Researcher: What surface does this minibinder cover on its target, a DUF2087 domain-containing protein from Sphingomonadaceae?

The target sequence is: MYADELQQELLALDTVLQDREVNRNERATILIAECLGSGPMPGPEIIDRLHQLGFNRRHVGIRLERDRGGPWRRTDDGHYQLNP

The starting binder is: MRREEAREARRLVREIIEKDSAEALARLEEKFPPHPGTLKIIIWLIKNSKDPKQKEKLLEAFETLIEQAQ

Folding the sequences together gives this model.
């Protein structure tokens, strides 16, 4: 269970996104990008952080793969990283 | 004033989307140094949205985030 500064920021961000009725796929993409904002992160950690916010684990995994090549890439060690 | 900052940000986003303005993108990134990657992704989603209603919701969320960042 995550309770660090990043997790607090993710919750605050998602509260705004939900209040503005941003759809679930877009919310997931935005929240994943926020996880990656300070550097690469392992896929399992990203999935766990979003699951703690109420996202389905499989759904997060699908978003990670579906948006790969656009906003982020997956490195050989299983981390995701924002593209430049 | 926060409302003025939100209006400027919305105008910059519109320039990026409609004119592919690199200058507008650079100005917007200067306003949000704590979250530059996230802001780029929000703009990317707005640009690629095919649904005008979803595009407007993303813009409203973006404006709210700008207001909170001030």
């Amino acid at each position: 269970m995550y309770a660090d500064e990043l997790q607090q920021e993710l919750l605050a961000l998602d509260t705004v996104l939900q209040d503005r009725e941003v759809n679930r796929n877009e919310r997931a993409t935005i929240l994943i990008a926020e996880c990656l904002g300070s550097g690469p992160m392992p896929g399992p950690e990203i999935i766990d952080r979003l699951h703690q916010l109420g996202f389905n684990r499989r759904h997060v995994g699908i978003r990670l793969e579906r948006d790969r090549g656009g906003p982020w890439r997956r490195t050989d060690d299983g981390h995701y990283q924002l593209n430049p | 004033m926060r409302r003025e900052e939100a209006r400027e940000a919305r105008r910059l986003v519109r320039e990026i989307i409609e004119k592919d303005s690199a200058e507008a993108l650079a100005r917007l990134e200067e306003k949000f140094p704590p979250h530059p990657g996230t802001l780029k992704i929000i703009i990317w989603l707005i640009k690629n949205s095919k649904d005008p209603k979803q595009k407007e919701k993303l813009l409203e969320a973006f404006e709210t985030l700008i207001e909170q960042a001030q």

Modeller: Its third and fourth helices cover a helical patch and adjoining loops. The target offers nonpolar L13, V16, V22, I30, A33 and P71 among charged R20, E21, E26 and E34. All structures and binding outcomes here are predictions, with no experiment behind them.

Researcher: Do the substitutions I41L, L45I and L58I make a better or a worse binder?

Modeller: A worse one, as predicted. In the third helix, L41 adds target L82, while I45 loses E26; in the fourth, I58 adds I30. The nonpolar side chains may fit less well in their new shapes, but none is isolated.

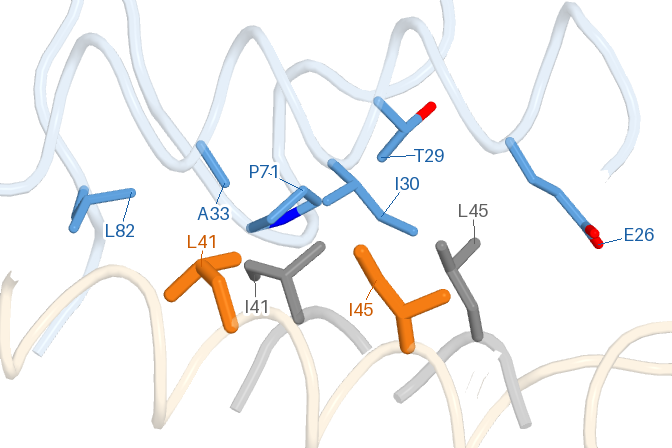
I41L and L45I near target T29, I30 and P71, with old side chains gray, new ones orange and target residues blue. Dashes in these pictures mark polar contacts in a single prediction; the text goes by what most predictions agree on, which may be fewer bonds.

Researcher: How does a variant with G37K, E60Y and L65E compare?

Modeller: It is predicted to bind far more weakly than the reference, our best design so far. No reliable bound arrangement emerges. Binder L65 lies against target L13 and V16, so a charge there is a plausible culprit; G37 and E60 only graze the target.

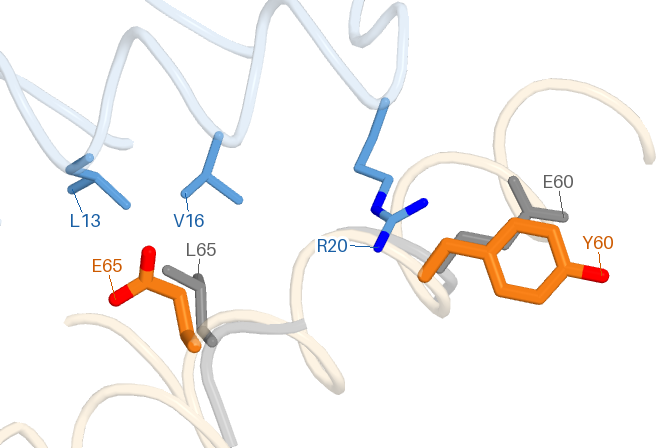
L65E and E60Y with target L13, V16 and R20.

Researcher: Is I41T tolerated without loss of affinity?

Modeller: Yes, predicted affinity even improves, making this the reference. Threonine keeps target A33 and P71 and adds T29, while binder W44 reaches D67. A smaller side chain may let the helix settle more snugly.

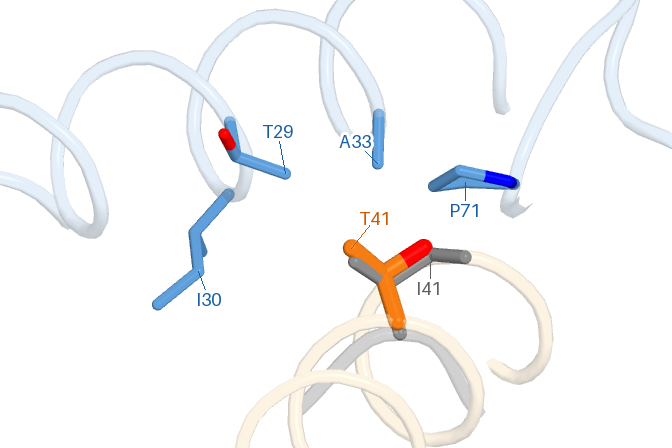
I41T with target T29, I30, A33 and P71.

Researcher: With E5A, R14E and D20G, is binding tightened or loosened?

Modeller: Tightened, by the look of the prediction, and all three carry forward. These positions, in the binder's first helix and the following loop, have no lasting target contact before or after, so contacts don't explain the gain.

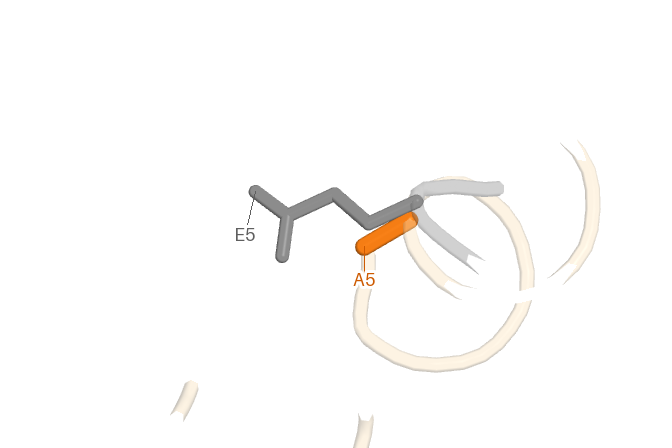
E5A, with no target residue near enough to draw.

Researcher: Tighter or looser after K57E?

Modeller: Neither, really, in the prediction, so K57 stays. This fourth-helix residue still rests against target E21, but a salt bridge becomes a pairing of like charges. The bridge seems dispensable, though new hydrogen bonds from binder H35 may compensate.

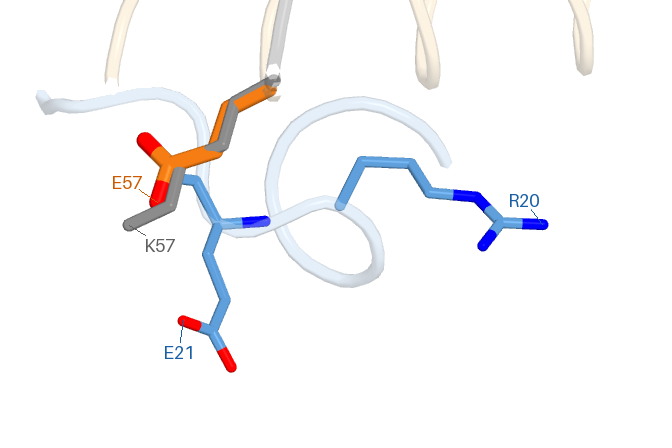
K57E with target R20 and E21.

Researcher: Does L58Y make the binder better or worse?

Modeller: Far worse, by prediction. Leucine lies against target V22 and E26, whereas tyrosine keeps only E26. The ring probably cannot fit where leucine covers the valine.

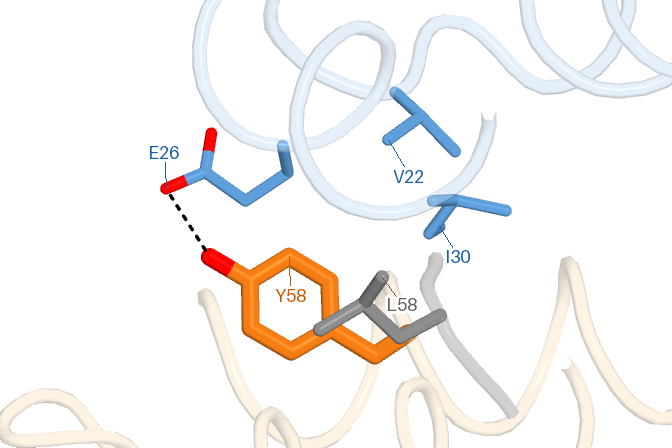
L58Y with target V22, E26 and I30.

Researcher: Describe how Q54V, L65E and Q68A together compare with the reference.

Modeller: Predicted binding is weaker. Along the fourth helix, V54 cannot make glutamine's hydrogen bond to target E26, E65 keeps L13 but loses V16, and A68 gives up a faint touch on V16. Binder K57's salt bridge also goes, so several losses could contribute.

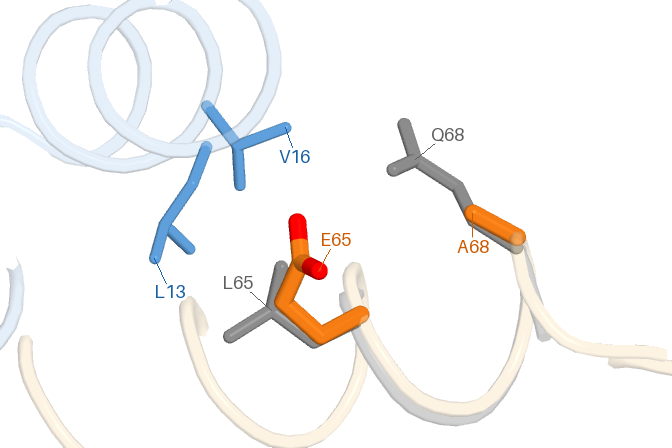
L65E and Q68A with target L13 and V16.

Researcher: Is L45F tolerated?

Modeller: No, predicted affinity falls sharply. Phenylalanine meets the same target residues, E26, T29 and I30, but binder T41 loses P71 and W44 loses D67 and G70. The larger ring seems to lever the third helix away.

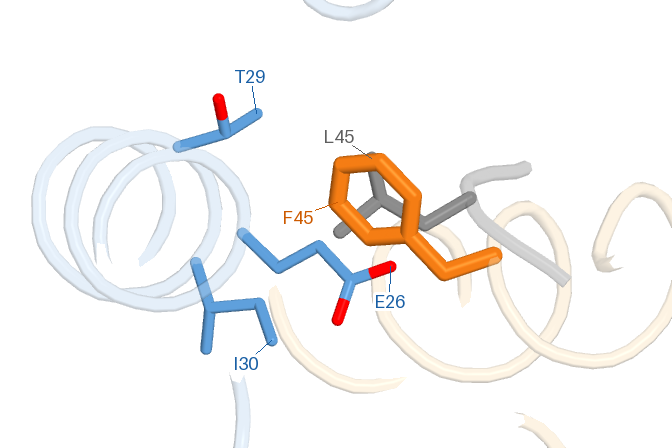
L45F with target E26, T29 and I30.

Researcher: Do T41W, L45K and K57Q tighten or loosen binding?

Modeller: They loosen it greatly in the model. W41 adds target I30, K45 trades T29 and I30 for a salt bridge with E26, and Q57 cannot bridge to E21. Crowding and lost nonpolar packing may outweigh the new charge pair.

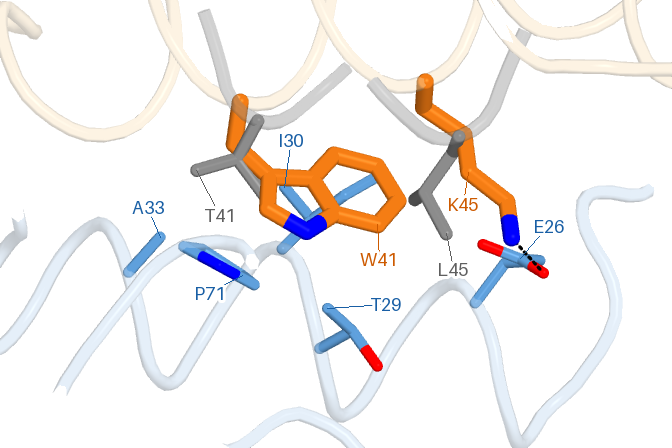
T41W and L45K with target E26, T29, I30, A33 and P71.

Researcher: Tighter or looser after A61R, L65I and Q68D?

Modeller: Much looser, as computed. The model finds no dependable placement for the binder. Its small A61 sits against target R20, so arginine could bring crowding and repulsion, though the other substitutions, near L13 and V16, may matter too.

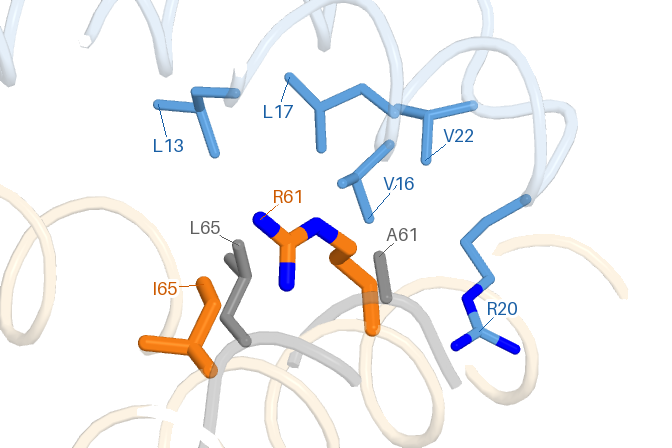
A61R and L65I with target L13, V16 and R20.

Researcher: Would L58E give a better or a worse binder?

Modeller: A far worse one is predicted. Glutamate loses target V22 and puts a negative charge beside E26. As with tyrosine, losing the nonpolar contact probably hurts, here compounded by repulsion.

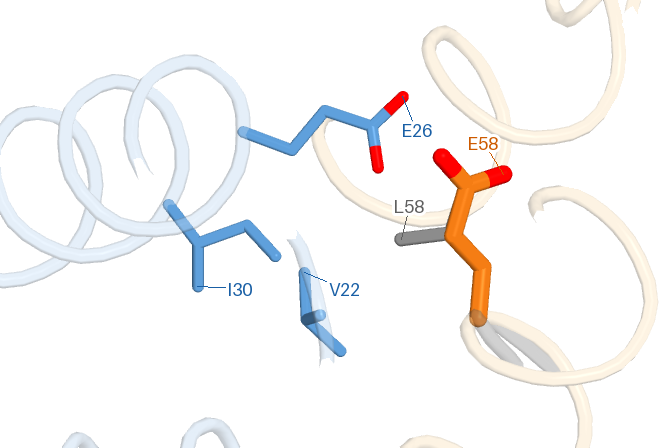
L58E with target V22, E26 and I30.

Researcher: How does the variant with P34G, T38V and E60R bind?

Modeller: More tightly than the reference, by prediction, so it takes over. In the third helix, V38 exchanges hydrogen bonds to target E34 for packing against I30 and E34, and T41 also reaches I30. Binder G34, in a loop, has no lasting contact, and R60, like the glutamate before it, only brushes R20. Better nonpolar coverage is plausible, but valine's share isn't isolated.

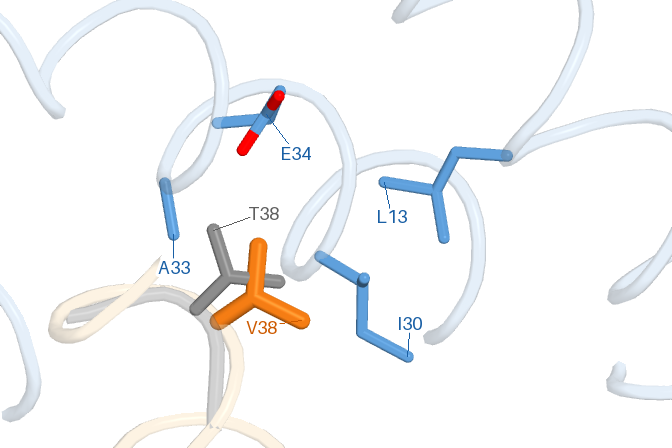
T38V with target I30, A33 and E34.

Researcher: Are H35V, Q54R and T64S tolerated?

Modeller: No, predicted affinity is lost. V35, in the loop, drops the hydrogen bond to target E34. S64, in the fourth helix, keeps its bond to R20 but leaves V16. R54 gains a salt bridge with E26 and a bond to E21's backbone, apparently too little to compensate.

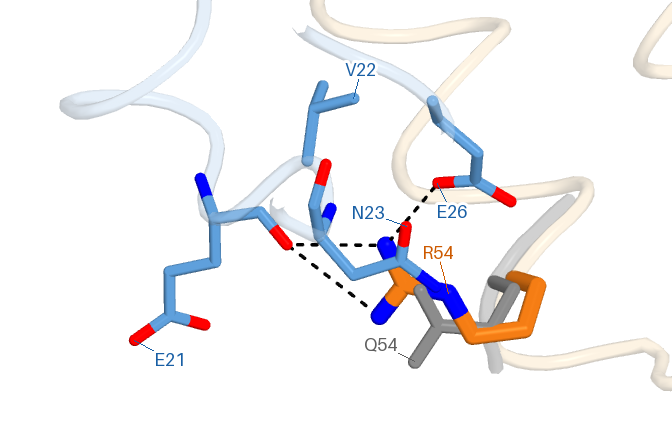
Q54R with target E21, N23 and E26.

Researcher: With V13A, E30R and T64D, is binding tightened or loosened?

Modeller: Seemingly neither, in the model, so the reference stands. Binder positions 13 and 30 stay clear of the target. D64 replaces a hydrogen bond to target R20 with a salt bridge but loses V16, perhaps an even trade.

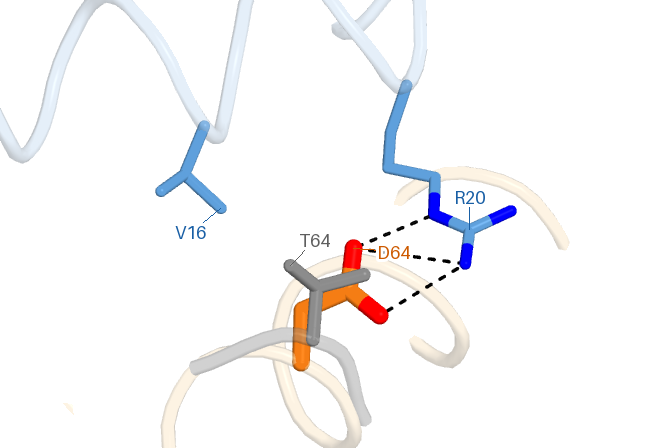
T64D with target V16 and R20.

Researcher: Tighter or looser after T41Y, L58M and A61Y?

Modeller: Far looser, by prediction. Y41 keeps threonine's partners, M58 leaves target V22 and E26 for I30, and Y61 moves from R20 to V22. Binder H35, I42 and W44 all lose contacts, suggesting that the added bulk shifts the interface.

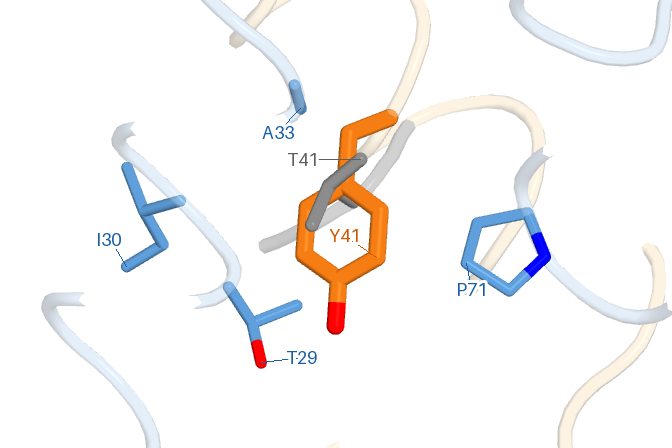
T41Y with target T29, I30, A33 and P71.

Researcher: Is the binder better or worse with L45F, T64H and Q68F?

Modeller: Much worse, as modelled. H64 rests on target V16 and R20 without threonine's hydrogen bond, and F68 settles against V16. F45 keeps leucine's partners, but binder T41 loses A33 and P71, echoing the disruption from L45F alone.

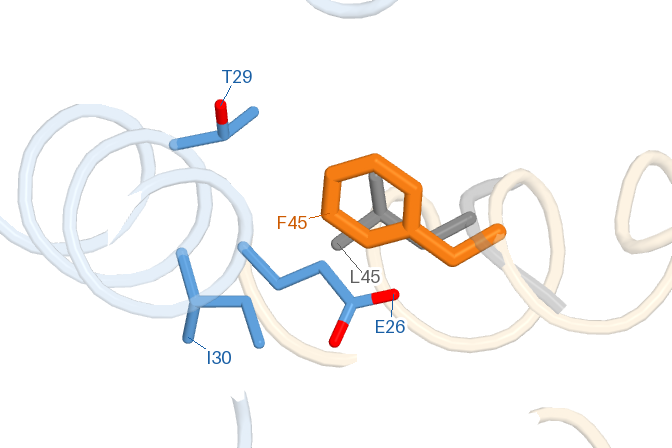
L45F with target E26, T29 and I30.

Researcher: How do Q54L, K57L and L65F compare with the reference?

Modeller: Predicted binding is far weaker. L54 swaps a hydrogen bond to target N23 for contact with E26, L57 gains V22 but loses the E21 salt bridge, and F65 loses V16. Binder L58 also leaves E26. Since K57E is tolerated, the lost bridge alone is an unlikely explanation.

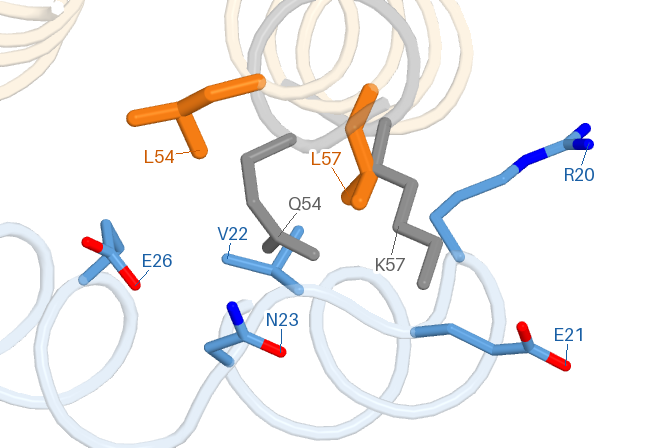
K57L and Q54L with target E21, V22, N23 and E26.

Researcher: Which design is best overall?

Modeller: The reference from round twelve, carrying E5A, R14E, D20G, P34G, T38V, I41T and E60R. It is predicted to bind far better than the start, with a confidently modelled interface.

Its sequence is: MRREAAREARRLVEEIIEKGSAEALARLEEKFPGHPGVLKTIIWLIKNSKDPKQKEKLLRAFETLIEQAQ

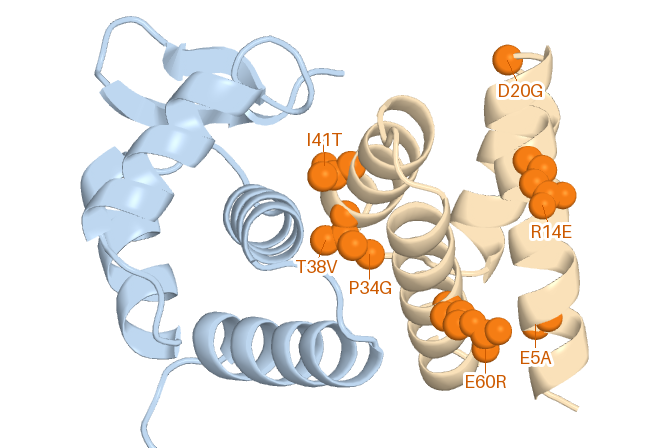
The final complex, with the target pale blue, the binder pale orange and changed side chains as orange spheres.

Researcher: What does this target want from a binder?

Modeller: The predictions favor compact side chains that fit its nonpolar patch. On the binder's third helix, that means threonine at 41 against target T29, A33 and P71, leucine at 45 over T29 and I30, and probably valine at 38. Binder I42 and W44 also make contact but are never varied. On the fourth helix, they favor leucine at 58 against target V22 and, from combined substitutions only, alanine at 61 by R20 and leucine at 65 over L13 and V16.

Around the edge, the favored design keeps hydrogen bonds from binder H35, Q54 and T64 to target E34, N23 and R20, respectively, while the charge at 57 seems to matter little. The clearest things to avoid are aromatic rings at 45 or 58 and a negative charge at 58. Bulk at 41 or 61 and charge at 45 or 65 also look unfavorable, and no variant with a new salt bridge improves predicted binding.